Client: The target is a co-chaperone DjlA N-terminal domain-containing protein from Gammaproteobacteria.

Target sequence: MLKRLAERLNRTLAGNTAQSDTPEQREHAIRIATAVLMVDVARADNDFQEAEFELLIELIRKHFDLSTEEANQLTNAADEKAEAMVEVHQFTRQLHNSLSEDEKVRVIDLLWKVAYADGRLSKYEDSLVLKISDLLYVNRAKVMRLKDDAGRST

Starting minibinder: NNPKENAIIIIIVIFLIFLHMIKKKIRKYLRLMRKTKDKEEREEYKDIIQKLFRLIREVVRIFLELIERVRRRQ

Here is the predicted structure of the unmutated complex.
Amino acid sequence: MLKRLAERLNRTLAGNTAQSDTPEQREHAIRIATAVLMVDVARADNDFQEAEFELLIELIRKHFDLSTEEANQLTNAADEKAEAMVEVHQFTRQLHNSLSEDEKVRVIDLLWKVAYADGRLSKYEDSLVLKISDLLYVNRAKVMRLKDDAGRST
Amino acid sequence: NNPKENAIIIIIVIFLIFLHMIKKKIRKYLRLMRKTKDKEEREEYKDIIQKLFRLIREVVRIFLELIERVRRRQ
């Protein structure tokens, strides 16, 4: 399951970016890959109802400025069951060694920004970001500063 | 063999965590958009979803940068 999602993400990202010769072409490829991945995750989610999925597709089309053909690619993607809770504990040491300090800080900053995207922070989101920061061995004072920054940015 | 595969798995785990959080918030606000009759509330919910779209785009960019760094180690 995780391996199949990883392969699909890699194919989608590599296929869309491998032919990019200019910065503008690369940004377009990232935009398309992002849209495809969002649809794949939503389609695999049993909690998304058909009407919610259709609204999501329309919002994606408009936000990412997709052509009709690009939008059709989103609706024709294969069904995959990708909803699995990943147990991150077993990767603790390997997780720390795989990212630079700057990369760890960027990840934590984005996690807080996602958690605060609607101006609210649930206990689940708070706990999850803190757990990830522990696995990355990021200084807790820095983690909390990033949290405060994201909360103020609304 | 194991170091590169482990690095890729870890990057994917981080990406899945982002997708899980973003998906839950997007679904919440899609549902609210369908239920509300108030034009201002609907626009507010749409703005939150658009902010989440911008955030997931940044996540995808970081994910690509991490994968490219692993690949450049050859």
């Amino acid at each position: 399951m995780l391996k199949r999602l990883a392969e699909r993400l890699n194919r989608t990202l590599a296929g869309n970016t491998a032919q990019s010769d200019t910065p503008e072409q690369r940004e377009h490829a990232i935009r398309i890959a992002t849209a495809v991945l969002m649809v794949d995750v939503a389609r695999a989610d049993n909690d998304f109802q058909e009407a919610e999925f259709e609204l999501l597709i329309e919002l994606i089309r408009k936000h990412f400025d997709l052509s009709t053909e690009e939008a059709n690619q989103l609706t024709n993607a294969a069904d995959e069951k990708a909803e699995a809770m990943v147990e991150v504990h077993q990767f603790t040491r390997q997780l720390h060694n795989s990212l630079s300090e700057d990369e760890k800080v960027r990840v934590i900053d984005l996690l807080w920004k996602v958690a605060y995207a609607d101006g609210r922070l649930s206990k689940y989101e708070d706990s999850l970001v803190l757990k990830i920061s522990d696995l990355l061995y990021v200084n807790r004072a820095k983690v909390m500063r990033l949290k405060d920054d994201a909360g103020r940015s609304t | 063999n194991n170091p590169k595969e482990n690095a890729i798995i870890i990057i994917i785990v981080i990406f899945l965590i982002f997708l899980h959080m973003i998906k839950k918030k997007i679904r919440k606000y899609l549902r609210l958009m369908r239920k509300t009759k108030d034009k201002e509330e609907r626009e507010e919910y749409k703005d939150i979803i658009q902010k989440l779209f911008r955030l997931i785009r940044e996540v995808v960019r970081i994910f690509l940068e991490l994968i490219e760094r692993v690949r450049r180690r050859q």

Consultant: None of these binders has been made or tested, so every structure and outcome is a prediction.

Client: What do A7Q, L55E and E68W do to the binder?

Consultant: Ala7 grazes the target's Ser98, Leu55 rests on Lys113 and Val114, and Glu68 pairs with Arg26. The mutant ranks far worse. Glu55 puts a charge against nonpolar Val114, and Trp68 trades a salt bridge for glancing contacts; either could be costly.

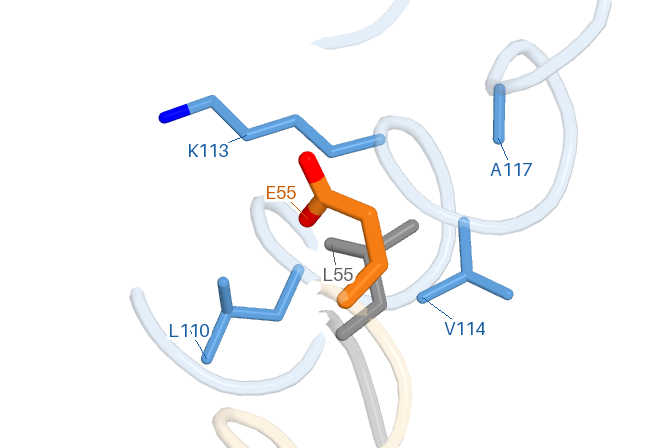
L55E beside target Lys113 and Val114, with the old side chain gray, the new orange and target residues blue. The close-ups each come from a single predicted structure, whose polar contacts are dashed; the description keeps to bonds found in a majority of the models.

Client: What about F18L, K25F, E58D and E65R?

Consultant: Phe18 sits among the target's Val107, Leu110, Leu111 and Val114. Lys25 bonds to Ala115's backbone and bridges Asp118 and Glu125; Glu58 touches Leu110, and Glu65 pairs with Arg106. The predicted effect is strongly negative, with no reliable placement of the binder. Removing Lys25's charge is one plausible cause.

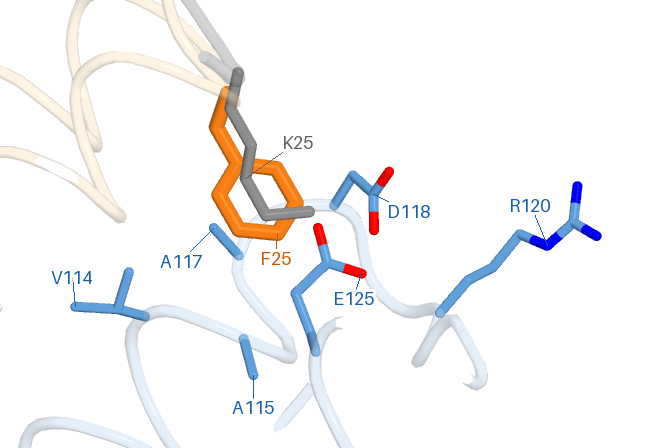
K25F with target Ala115, Asp118 and Glu125.

Client: And I10A alone?

Consultant: Ile10, in the first helix, meets the target's Phe91, Gln94 and Leu95. The substitution is predicted to be helpful and is kept. Alanine still reaches Phe91 and Leu95, so perhaps a small, helix-favoring residue seats more easily here.

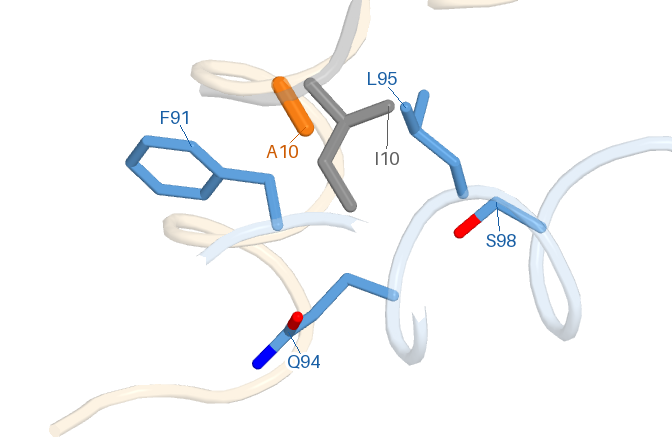
I10A with target Phe91, Gln94 and Leu95.

Client: How about V13S, I26E, Y29R and R69K?

Consultant: Val13 contacts the target's Leu2 and Val88, Ile26 skims Met38 and Leu56, Tyr29 hydrogen-bonds to Asp118, and Arg69 pairs with Glu103. This mutant ranks worse than the incumbent. Ser13 leaves its hydrophobic partners for Ala84, Glu26 brings charge near nonpolar residues, and Arg29 bridges Asp118 but approaches positive Arg120. Any of these may contribute.

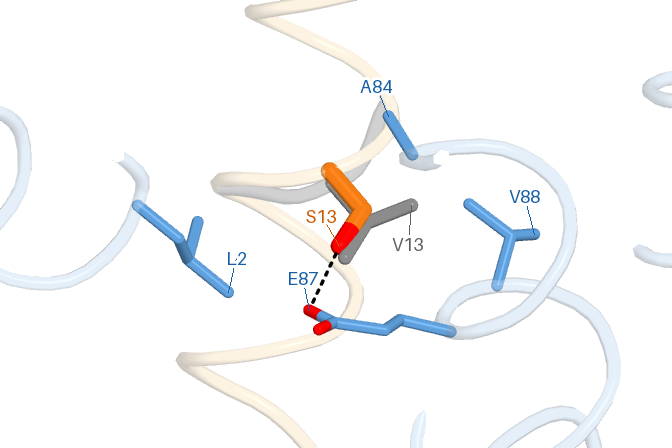
V13S with target Leu2, Ala84 and Val88.

Client: What happens with F15Y, M21Q and R34Q?

Consultant: Phe15 touches the target's Leu37; Met21 lies against Val114, Ala115, Glu125 and Leu128; Arg34 meets Ala51 and Glu52. By the model, the mutant is less likely to bind. Tyr15 keeps Leu37 and Gln34 bonds to Ala51's backbone, but Gln21 reaches only Tyr124 and Leu128, possibly too polar for methionine's niche.

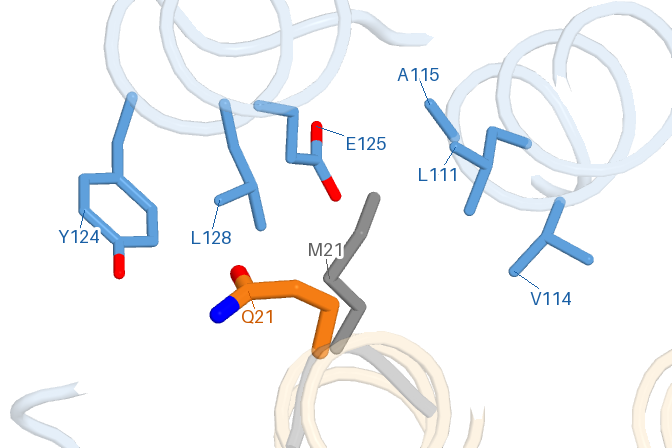
M21Q with target Val114, Ala115, Tyr124 and Leu128.

Client: And K25Y, Y29S and R69A?

Consultant: Lys25 and Tyr29 both engage the target's Asp118, Lys25 also holds Glu125, and Arg69 bridges Glu103. The combination is predicted to be very harmful. No dependable binding arrangement emerges, probably because several polar anchors disappear together.

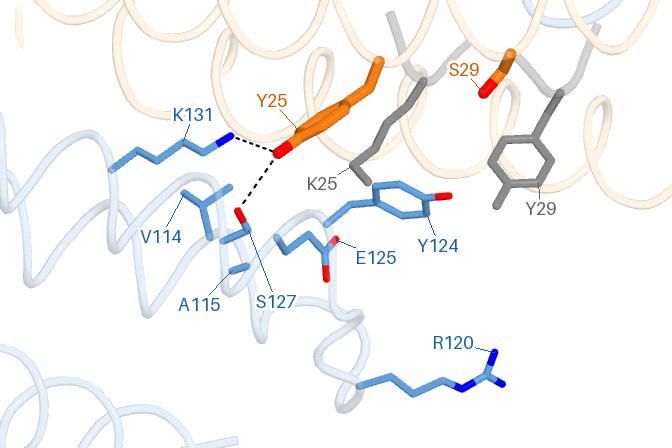
K25Y and Y29S with target Ala115, Arg120 and Glu125.

Client: What of I9L, I22V and K25R?

Consultant: Ile9 touches the target's Lys3 and Phe91, Ile22 touches Val114, and Lys25 links Ala115, Asp118 and Glu125. The mutant ranks much worse. Leu9 makes only light contact, but Val22 keeps Val114 and Arg25 preserves the salt bridges, so the contacts hardly explain so large a drop.

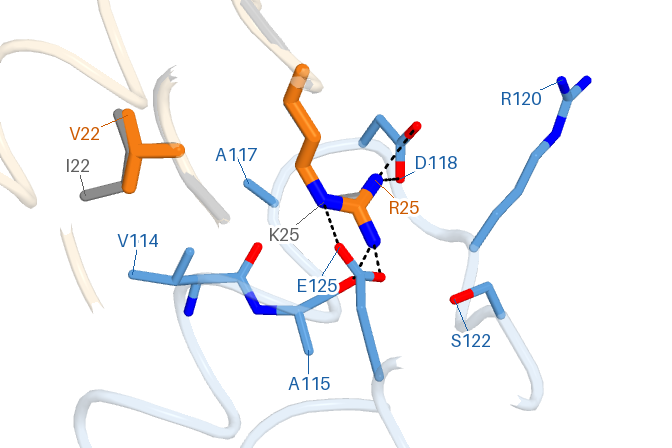
K25R and I22V with target Val114, Asp118 and Glu125.

Client: How do F18W, L52F and F53M fare?

Consultant: Phe18 occupies the target's patch from Val107 to Val114. In the second helix, Leu52 touches Ala117, and Phe53 nestles among Met38, Leu56, Leu59, Ile60, His63 and Phe64. The predicted effect is negative. Phe52 adds Asp118, but Trp18 loses Val114 and Met53 loses Leu56 and Phe64, suggesting a poorer fit.

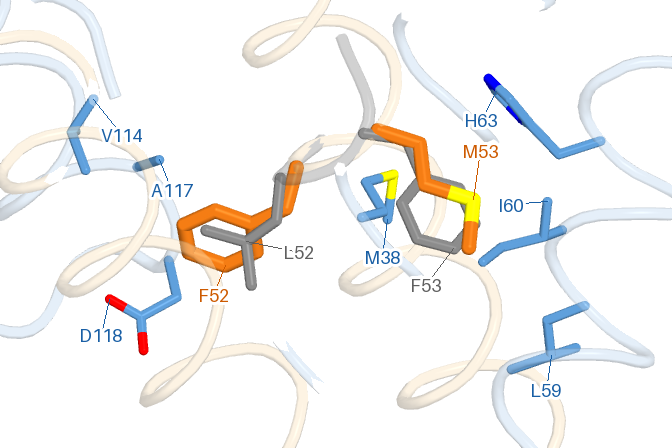
F53M and L52F with target Met38, Leu59, His63 and Ala117.

Client: And R57E?

Consultant: Arg57 bridges the target's Glu27 while lying near its positive Arg31. The mutant ranks better and becomes the incumbent. Repulsion from Arg31 disappears, which may help, but Glu57 now faces negative Glu27, so the contacts leave the gain partly unexplained.

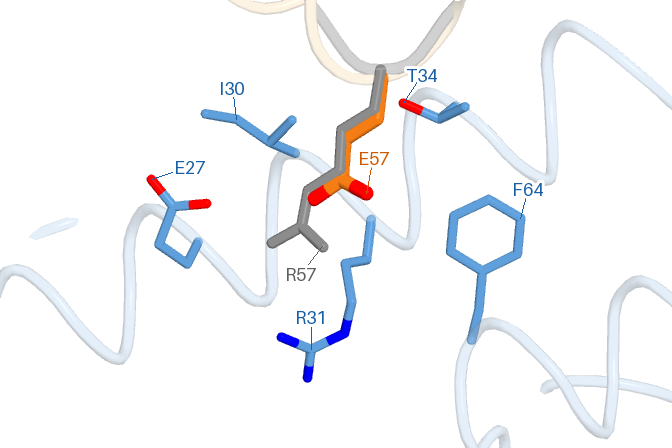
R57E with target Glu27 and Arg31.

Client: What about I22Q, K23Y and K25M?

Consultant: Ile22 rests on the target's Val114; Lys23 meets Val41 and Phe48 and bridges Asp45; Lys25 holds Asp118 and Glu125. The model makes this mutant far less likely to bind. The binder shifts, and although Tyr23 hydrogen-bonds to Asp45, Gln22 and Met25 find no lasting partners. The lost salt bridges may have held the helix in place.

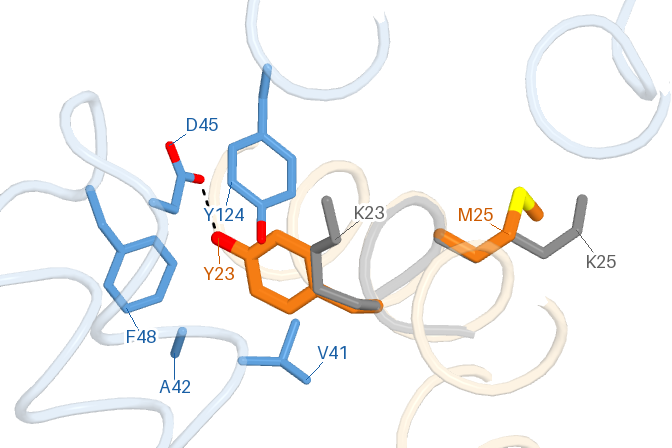
K23Y and K25M with target Val41, Asp45 and Phe48, the old binder overlaid on the new pose.

Client: And F18Y, K23R, L64A and R71E?

Consultant: Phe18 lies in the target's patch around Leu111, Lys23 pairs with Asp45, Leu64 touches Leu13, and Arg71 hydrogen-bonds to Asn10. Together the substitutions are predicted to be harmful. Tyr18 adds backbone hydrogen bonds to Val107 and Leu111, but Arg23 loses Phe48, Ala64 loses Leu13, and Glu71 merely brushes Asn10. Those losses perhaps outweigh the new bonds.

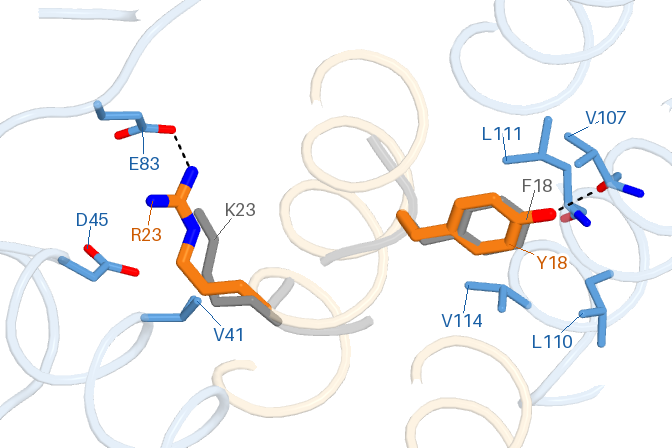
F18Y and K23R with target Asp45, Val107 and Leu111.

Client: What does R61E do?

Consultant: Arg61 bridges the target's Glu27 and leans on Ile30. This mutant ranks worse. Glu61 keeps Ile30 but loses the bridge, which probably matters with Arg57 already gone.

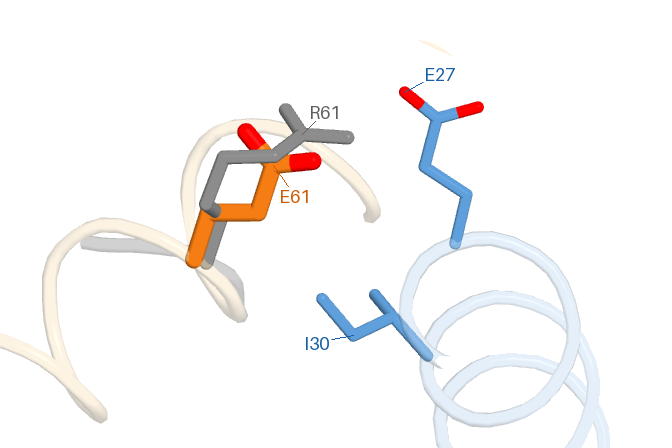
R61E with target Glu27 and Ile30.

Client: And N6Q?

Consultant: Asn6 just brushes the target's Gln94. The substitution is predicted to be harmless, without benefit, so the incumbent stays. Glutamine's contact is equally faint.

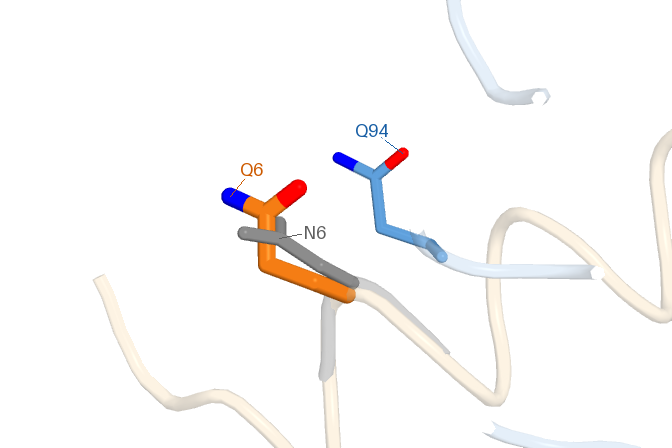
N6Q with target Gln94.

Client: How about A7M, F15E, I56A and I62F?

Consultant: Ala7 grazes the target's Ser98, Phe15 touches Leu9 and Leu37, Ile56 meets Thr34 and Met38, and Ile62 lies on Arg106 and Leu110. The predicted effect is positive, and all four carry forward. Met7 settles against Asn97 and Ser98, and Phe62 adds Val107, while Glu15 has no stable partner and Ala56 keeps only Met38. The larger side chains may offset those losses, though none is tested alone.

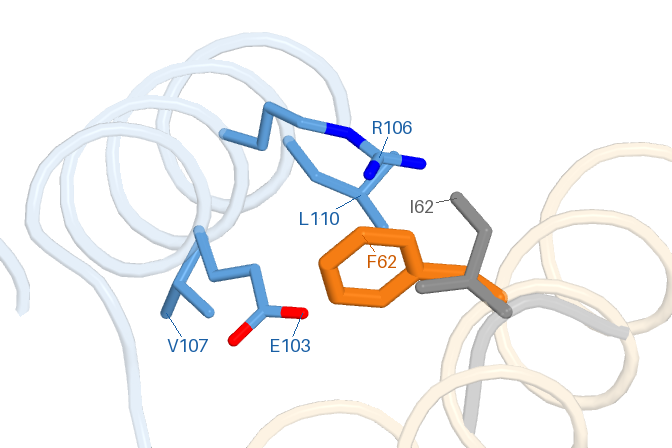
I62F with target Arg106, Val107 and Leu110.

Client: What does N6Q do in this background?

Consultant: Asn6 still only skims the target's Gln94. The mutant ranks about level and is not kept. Gln6 skims it too, suggesting a peripheral position.

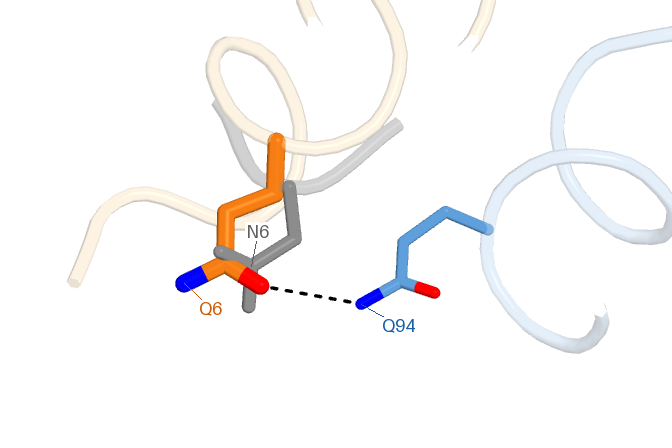
N6Q beside target Gln94.

Client: And E65A?

Consultant: Glu65 now lies just within reach of the target's Arg26 and Arg106. The predicted effect is neutral, leaving the incumbent in place. Alanine loses both contacts, which apparently contribute little.

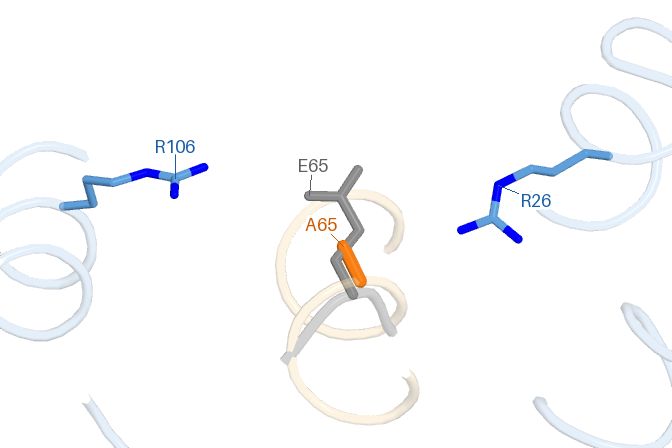
E65A with target Arg26 and Arg106.

Client: What about I11L, I14L and R27K?

Consultant: Ile11 touches the target's Leu99, Ile14 touches Leu95, and Arg27 lies against Asp47 and Phe48. This mutant is more likely to bind, by the model, and takes over as incumbent. Leu11 adds Ser98, Leu14 adds Val107, and Lys27 bridges Asp45 and Asp47. Closer hydrophobic fit and better charge pairing could both contribute.

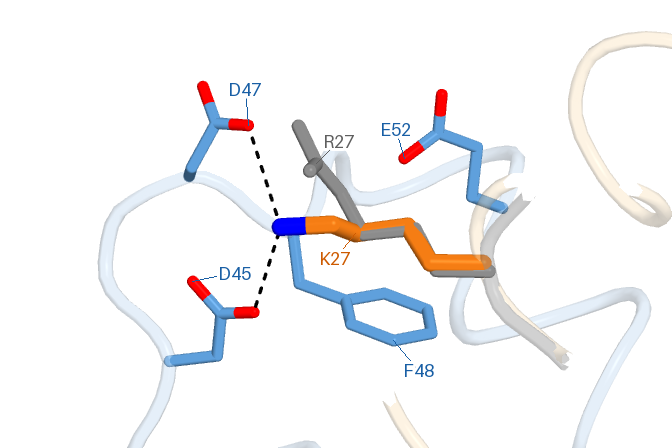
R27K with target Asp45, Asp47 and Phe48.

Client: And F53I?

Consultant: Phe53 contacts the target's Leu56, Leu59, Ile60, His63 and Phe64. The mutant ranks about the same, so phenylalanine stays. Isoleucine swaps Leu56 for Met38 and keeps the rest, suggesting this pocket needs no aromatic ring.

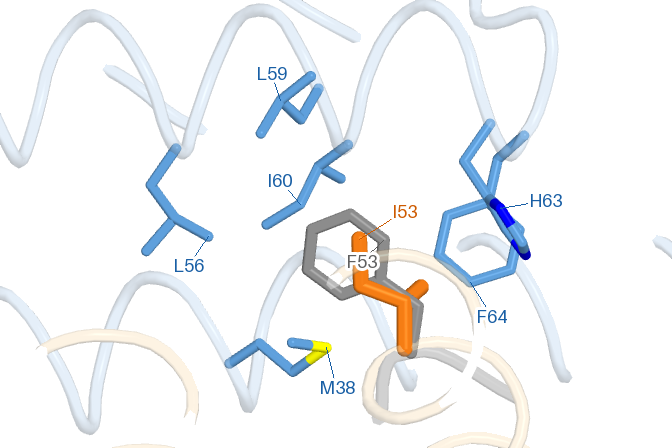
F53I with target Met38, Leu59, Ile60 and Phe64.

Client: Which design comes out best?

Consultant: The one carrying A7M, I10A, I11L, I14L, F15E, R27K, I56A, R57E and I62F. It ranks far better than the start, with a confidently predicted interface.

Final sequence: NNPKENMIIALIVLELIFLHMIKKKIKKYLRLMRKTKDKEEREEYKDIIQKLFRLAEEVVRFFLELIERVRRRQ

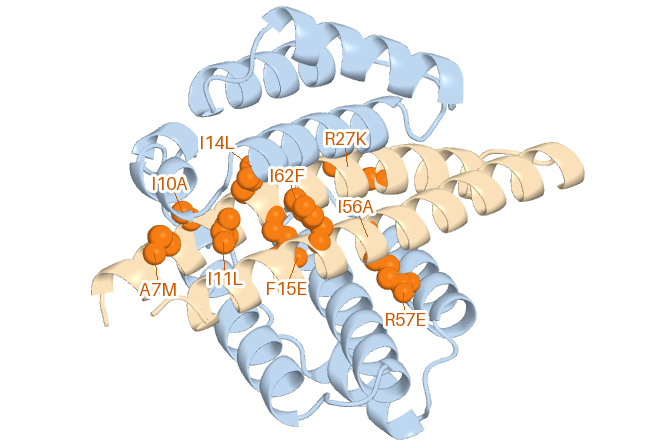
The final complex, with the target pale blue, the binder pale orange and side chains differing from the start as orange spheres.

Client: What does this target want from a binder?

Consultant: The predictions favor two helices with a broad nonpolar face. Binder Leu14, Phe18 and Phe62 gather around the target's Val107; binder Val13 meets Val88 and Phe91, and Met21 meets Val114 and Leu128. Position 53 accepts phenylalanine or isoleucine, and alanine beats isoleucine at 10.

They also favor positive side chains facing the target's acidic residues: Lys23 and Lys27 at Asp45, Lys25 at Asp118 and Glu125, and Arg61 at Glu27. Position 57 nevertheless prefers glutamate to arginine, while 6 and 65 tolerate the changes tried.

Avoid reversing the charge at 61. Be wary of replacing Lys25, even with arginine, of altering Phe18, and of polar residues at 13, 21, 22 or 55. Every such mutant ranks worse, though each carries other substitutions, so the individual blame remains uncertain.